Client: Which surface of carboxymuconolactone decarboxylase, from Actinomycetes, does this 65-residue minibinder cover?
Target sequence: MAHIDLGVDEALNPGIRGLMRFRPETAKPLNALAEALLRAPNSLPAGERELIAAYVSALNECQFCRDSHSAFAAAQLDEGMTLVRQVRADLDTAPVSEKLRALLRIAAATRESGLKVTIDLVDRARAHGATDVEIHDTVLIAAAFSMFNRYVDGLGTLALDDPDGYDESARRIVEHGYTDSV
Starting binder sequence: DDDDEEREKIVEELEILIQQLQQAWDYVKNDDDDDDEEEKEKKLKKLRRIAIKAYDDYWYYKYRN

Consultant: It covers a patch built from helices and loops. The target's A11, L12, M20, P24 and A27 offer nonpolar surface, while its R17, R21, K28 and R172 bring positive charge and its D9, D162, D164, E168 and D180 bring negative charge. The binder's helix 1 meets the target near D9, A11 and L12. Its helix 2 does most of the remaining work, and a short tail follows. The effects described here are what a structure prediction model expects, and real binding may differ.

Client: Trial 1 makes two replacements in binder helix 2, K42E and K53N. What changes?

Consultant: K42 has no steady target contact, and K53 sits near target R172, which is also positive. The pair is predicted to boost binding, so both replacements enter the template. E42 still touches nothing steadily, while N53 lies lightly against target E168 and R172. The likely reason is relief of the repulsion between K53 and R172.

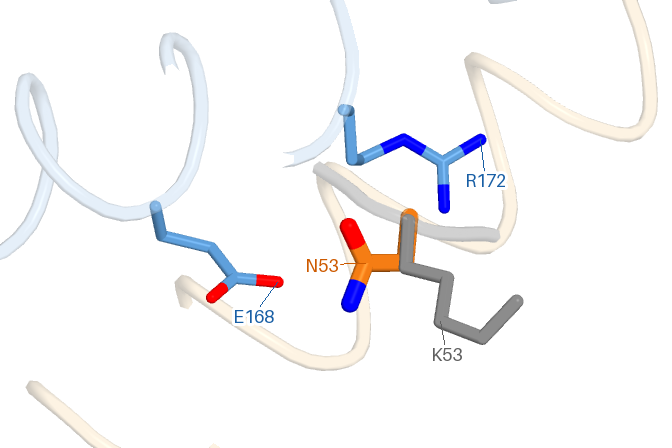
Close-up of K53N near target E168 and R172, with the old side chain in gray, the new one in orange and the target's residues in blue. These views use one predicted model apiece and draw its polar contacts as dashes; the description keeps to bonds found in a majority of the models.

Client: Trial 2 combines W25F in helix 1 with Y60H near the end of helix 2. How does that fare?

Consultant: Binder W25 packs against target A11 and L12, and Y60 against D180 and V182. With both replacements the binder is predicted to bind more tightly, and both are kept. F25 still packs on A11 and L12, though H60 only grazes D180. Elsewhere, binder Q22 now packs on L12 and N53 hydrogen-bonds to E168. A smaller aromatic ring seems sufficient beside A11 and L12, but the two effects are not separated.

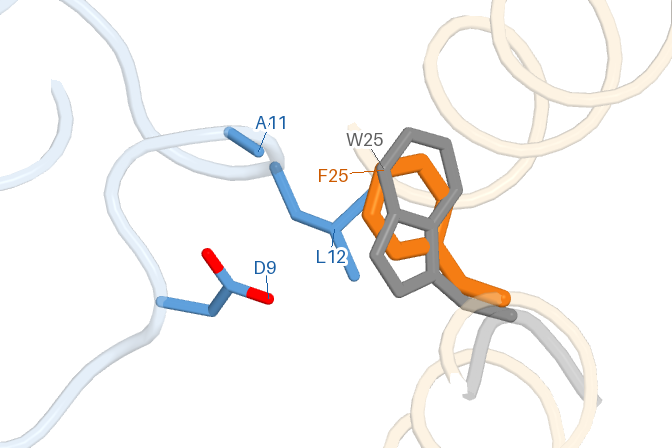
Close-up of W25F beside target D9, A11 and L12.

Client: Trial 3 tries K9A in helix 1 and R64P in the tail. Does the template change?

Consultant: K9 has no steady target contact, and R64 makes only a slight one with target D180. Together the replacements are predicted to diminish binding, so the template stays as it is. A9 touches nothing steadily and P64 loses the light contact with D180. Such small changes at the interface do not really explain the result.

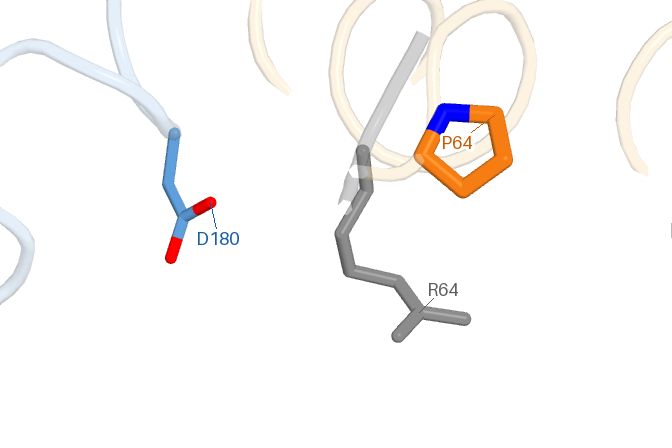
Close-up of R64P near target D180.

Client: Trial 4 pairs K29Y in helix 1 with W59T in helix 2. What do those residues do beforehand?

Consultant: K29 lightly touches target D9. W59 does much more: it packs on target A27, K28, D180 and V182, and its side chain hydrogen-bonds to the backbone of T179. The double replacement is predicted to destabilize the complex severely, and it is dropped. The model no longer places the binder with confidence, so no new contacts can be read. Threonine is small and lacks an aromatic ring, a plausible cause, though K29Y may contribute.

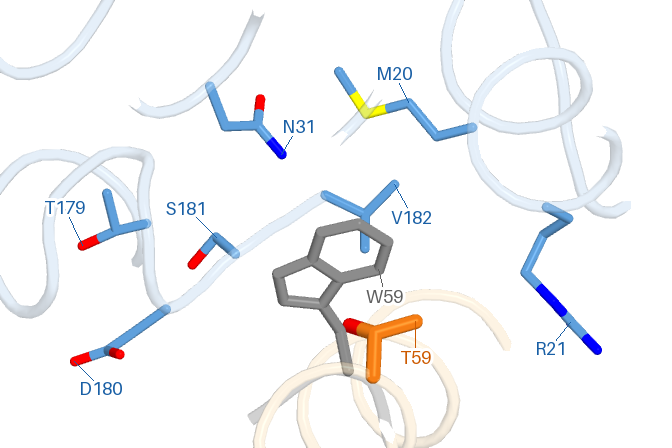
Close-up of W59T, laid onto the earlier design's pose, with target M20, R21, N31, T179, D180, S181 and V182.

Client: Trial 5 makes three replacements: F25Y and Y27A in helix 1, and Y55G in helix 2. What is the effect?

Consultant: F25 packs on target A11 and L12, and Y27 has no steady target contact. Y55 packs on L12, N13 and R21 and hydrogen-bonds to N13. Even so, the trio is predicted to stabilize the complex, and the template takes all three. Y25 keeps its predecessor's packing, while A27 and G55 touch nothing steadily. Binder R48 shifts from L160 to A11, I52 gains P14, N53 gains packing on R172, and D56 loses its contacts with R172. The contacts do not show which replacement helps.

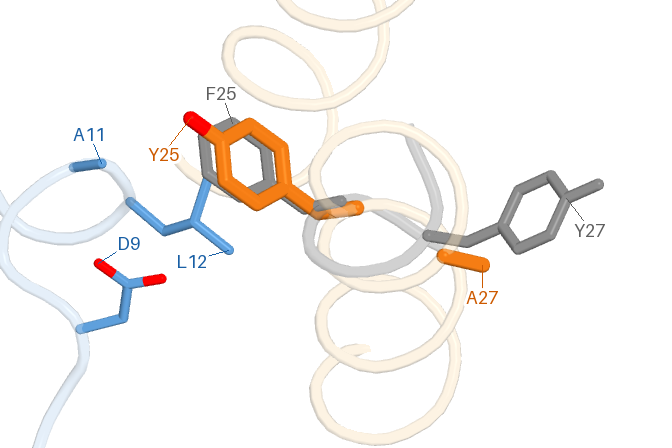
Close-up of F25Y and Y27A near target D9, A11 and L12.

Client: Trial 6 replaces two aromatic residues, with W59L in helix 2 and Y63H in the tail. What follows?

Consultant: In the current template, W59 packs on target M20, A27 and K28, and Y63 on P24 and K28. The pair is predicted to bind more weakly, leaving the template unchanged. L59 reaches M20 and R21, and H63 keeps only P24. Binder R49 does gain packing on E168, and D56 a salt bridge with R172. Reduced cover over A27 and K28 is a likely reason, shared between the two replacements.

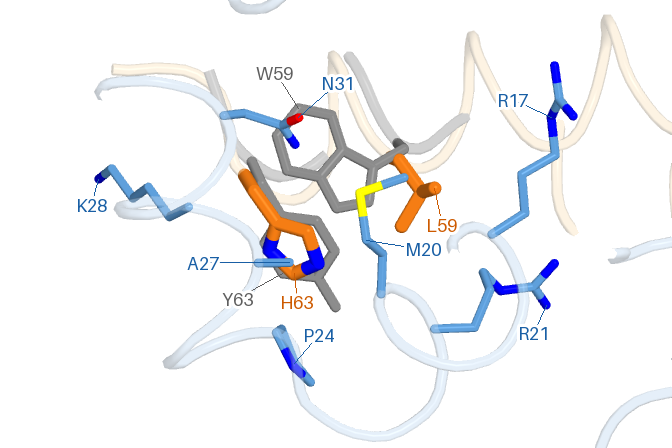
Close-up of W59L and Y63H with target R17, M20, R21, P24, A27, K28 and N31.

Client: Trial 7 stays in helix 2, with N53S and a return to tyrosine through H60Y. Does either matter?

Consultant: N53 hydrogen-bonds to target E168, packs on R172 and makes a backbone hydrogen bond to R172, while H60 packs on S181. Binding is predicted to stay about level, and neither replacement is carried forward. S53 only brushes R172, while Y60 packs on D180. Binder R48 also regains L160, and D56 packs on R172. These gains may offset what N53 gives up.

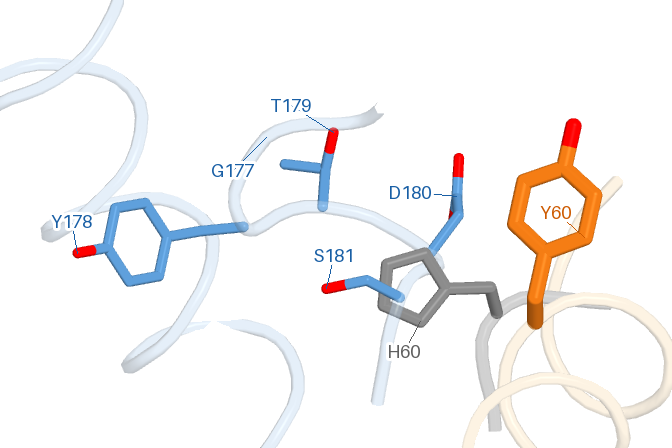
Close-up of H60Y with target G177, Y178, T179, D180 and S181.

Client: Trial 8 combines Y58F in helix 2 with Y63L in the tail. How much does that alter?

Consultant: Y58 packs on target R21, and Y63 on P24 and K28. The complex is predicted to be strongly destabilized, and the template does not move. Binder placement becomes too uncertain to describe new contacts. Both replacements remove a polar hydroxyl, and Y63L also removes an aromatic ring; either loss could be responsible.

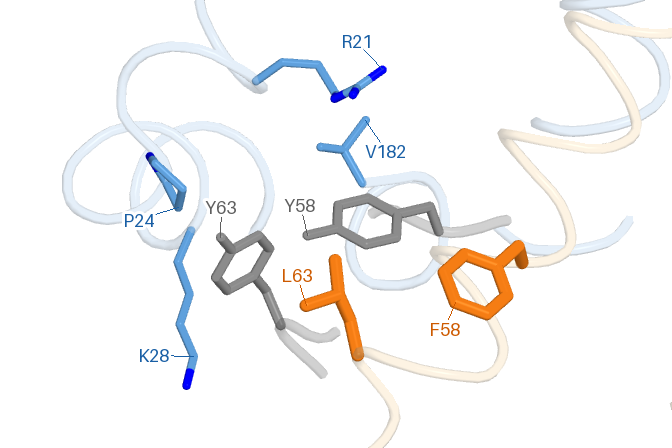
Close-up of Y58F and Y63L with target R21, P24, K28 and V182.

Client: Trial 9 returns to position 58 with Y58I, alongside N65E at the end of the tail. What happens there?

Consultant: Y58 again starts out packed on target R21, and N65 lightly touches K28. This pair, too, is predicted to bind far more weakly and is set aside. The pose is again unreliable. Isoleucine lacks tyrosine's ring and hydroxyl, which may explain the loss. Two poor results at position 58 raise suspicion about changing it, but neither trial tests it alone.

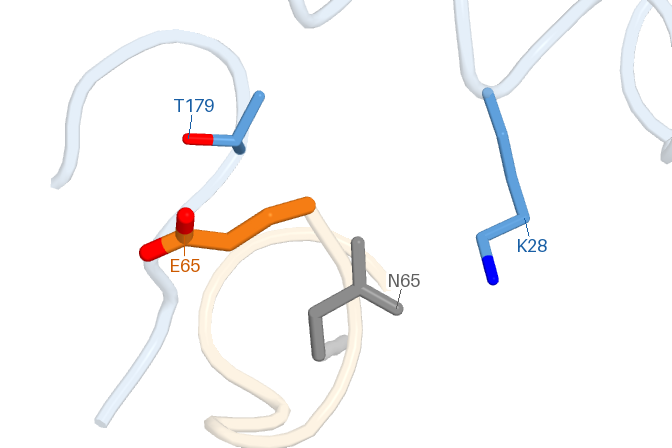
Close-up of N65E, laid onto the earlier design's pose, with target K28 and T179.

Client: Trial 10 tries N53Q and D56N, both in helix 2. Do these similar side chains behave alike?

Consultant: N53 has its hydrogen bonds and packing at target E168 and R172, and D56 forms a salt bridge with R17. The pair is predicted to diminish binding, so the template keeps N53 and D56. Q53 touches E168 and R172 only lightly. N56 hydrogen-bonds to R17 and to the backbone of V182, and packs on R172 and S181. Binder R48 gains L160, R49 gains E168, and I52 makes a backbone hydrogen bond to R17. However, I52 loses P14, Y58 loses R21 and W59 loses M20. Neutral asparagine cannot form D56's salt bridge, which may be part of the cost.

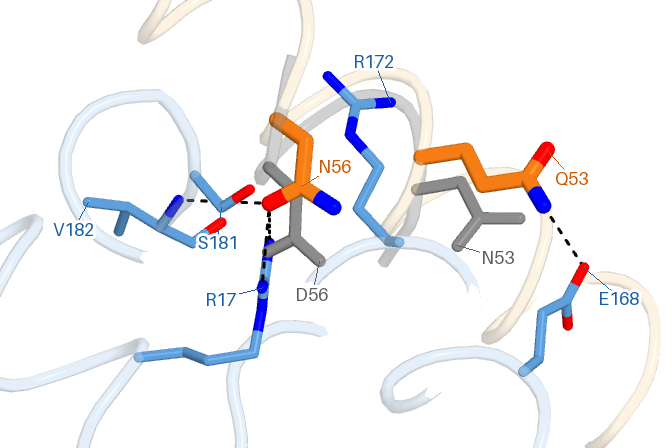
Close-up of N53Q and D56N with target R17, E168, R172, S181 and V182.

Client: Trial 11 places Q22R and Y25H together in helix 1. How does the surface respond?

Consultant: Q22 hydrogen-bonds to target D9 and packs on it, while Y25 packs on A11 and L12. With both replaced, the binder is predicted to bind far more weakly, and the template stands. R22 and H25 both pack on L12, but the D9 and A11 contacts go. H60 also loses S181, despite new contacts from R48 to L160 and a salt bridge from D56 to R172. Histidine's smaller, more polar ring may suit this nonpolar spot less well, though Q22R could share the blame.

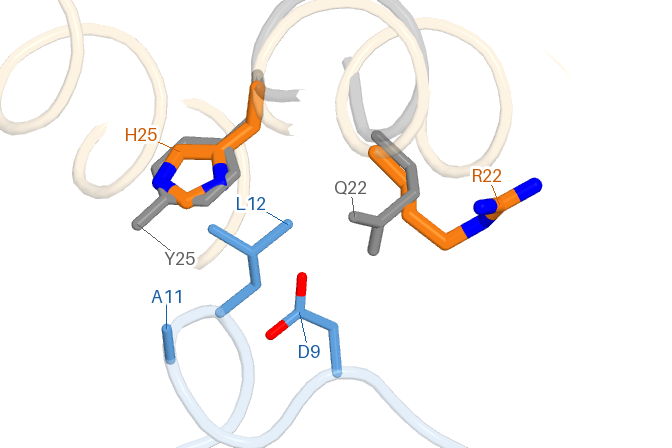
Close-up of Q22R and Y25H with target D9, A11 and L12.

Client: Trial 12 makes W59F in helix 2 and brings back R64P in the tail. What is the verdict?

Consultant: W59 packs on target M20, A27 and K28, and R64 lightly touches V182. This time the pair is predicted to boost binding, and both replacements join the template. F59 packs on M20, P24 and A27, while P64 lightly touches K28. Binder R48 gains L160 and H60 gains T179. Phenylalanine probably works here by keeping an aromatic ring against a largely nonpolar patch. The share due to R64P is unknown.

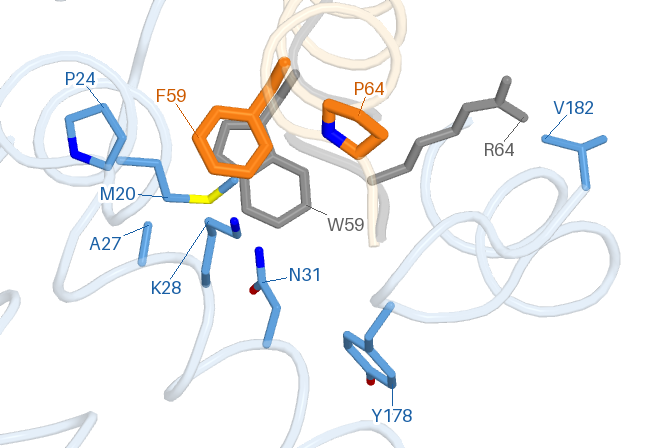
Close-up of W59F and R64P with target M20, P24, A27, K28, N31, Y178 and V182.

Client: Trial 13 replaces I18V in helix 1 and K43M in helix 2. Do they reach the target?

Consultant: Neither I18 nor K43 has a steady target contact. Binding is predicted to remain much the same, and the template is retained. V18 and M43 also touch nothing steadily, although binder I52 gains packing on L12. Distance from the interface probably explains the small effect.

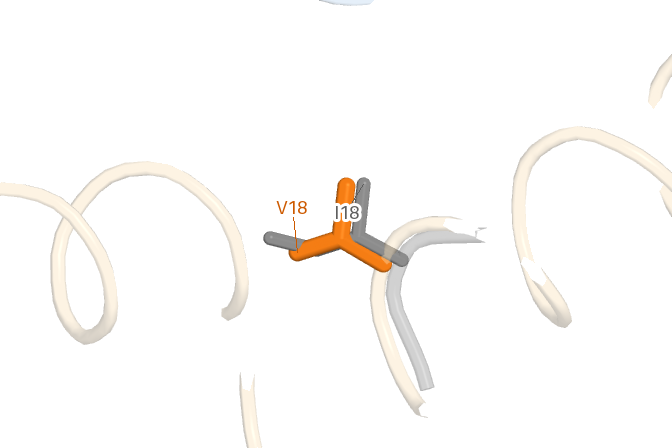
Close-up of I18V, with no target residue close enough to be drawn.

Client: Trial 14 combines R49N and F59Y in helix 2 with P64E in the tail. How do they balance?

Consultant: R49 forms salt bridges with target D162 and D164 and packs on D164. F59 packs on M20, P24 and A27, and P64 lightly touches K28. The trio is predicted to make little difference to the complex, so none of it is adopted. N49 only skims D162 and G165. Y59 keeps the packing of F59 and adds a side-chain hydrogen bond to the backbone of K28. E64 lightly meets K28, N31 and T179, while Y63 loses K28. Gains and losses may cancel.

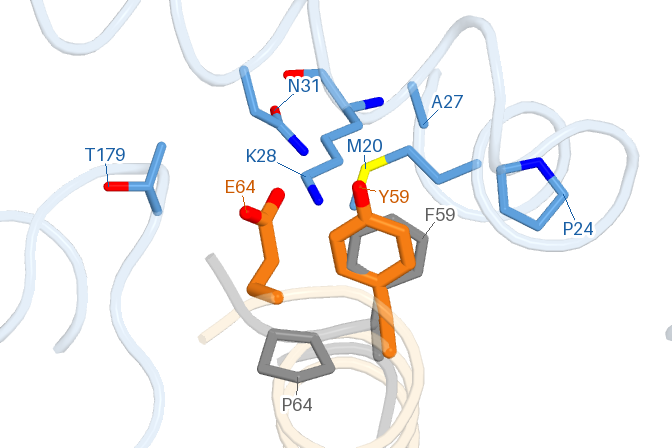
Close-up of F59Y and P64E with target M20, P24, A27, K28, N31 and T179.

Client: Trial 15 makes D2M near the start of helix 1 and E37P in helix 2. Is there an effect?

Consultant: Neither D2 nor E37 has a steady target contact, and the same holds for M2 and P37. Predicted binding is again nearly unchanged, and the template keeps D2 and E37. With no interface contact altered at either position, a small effect is unsurprising.

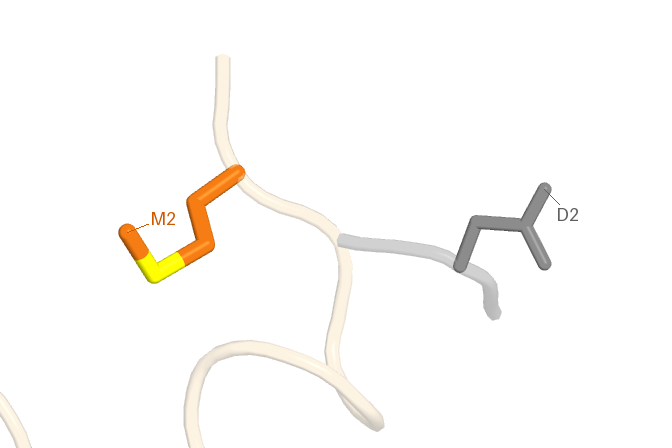
Close-up of D2M, with the old binder laid onto the new pose and no target residue close enough to be drawn.

Client: Which design is best overall, and what does it carry?

Consultant: The design from trial 12 is best, and is predicted to bind far more tightly than the start. It carries W25Y, Y27A, K42E, K53N, Y55G, W59F, Y60H and R64P.
Final binder sequence: DDDDEEREKIVEELEILIQQLQQAYDAVKNDDDDDDEEEKEEKLKKLRRIAINAGDDYFHYKYPN

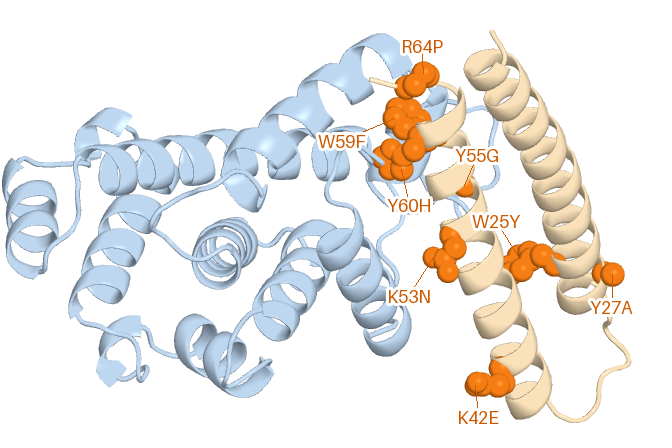
The whole final complex, with the target in pale blue, the binder in pale orange and the side chains that differ from the start as orange spheres.

Client: What does this target want from a binder?

Consultant: The predictions favor an aromatic residue at binder position 25, against target A11 and L12, with Q22 beside it for D9. Phenylalanine and tyrosine both appear in improved designs there; histidine does not, though it is tried only with Q22R. Position 59 also favors an aromatic ring, over M20, P24 and A27. Phenylalanine does well and tyrosine holds level, while threonine and leucine appear only in weaker combinations.

Charge should complement the target. D56 and D57 suit R17 and R172, and R48 and R49 suit D162 and D164, though R49N costs little in its combination. At position 53, a small polar residue looks preferable to lysine near R172; asparagine and serine fare similarly, and glutamine is seen only in a weaker pair.

Keeping Y58 and Y63 is the cautious choice, since every combination that changes either is predicted to bind more weakly. Y55 appears dispensable in its combination, despite its contacts. R64P falls in one pairing and rises in another, so it supports no firm rule.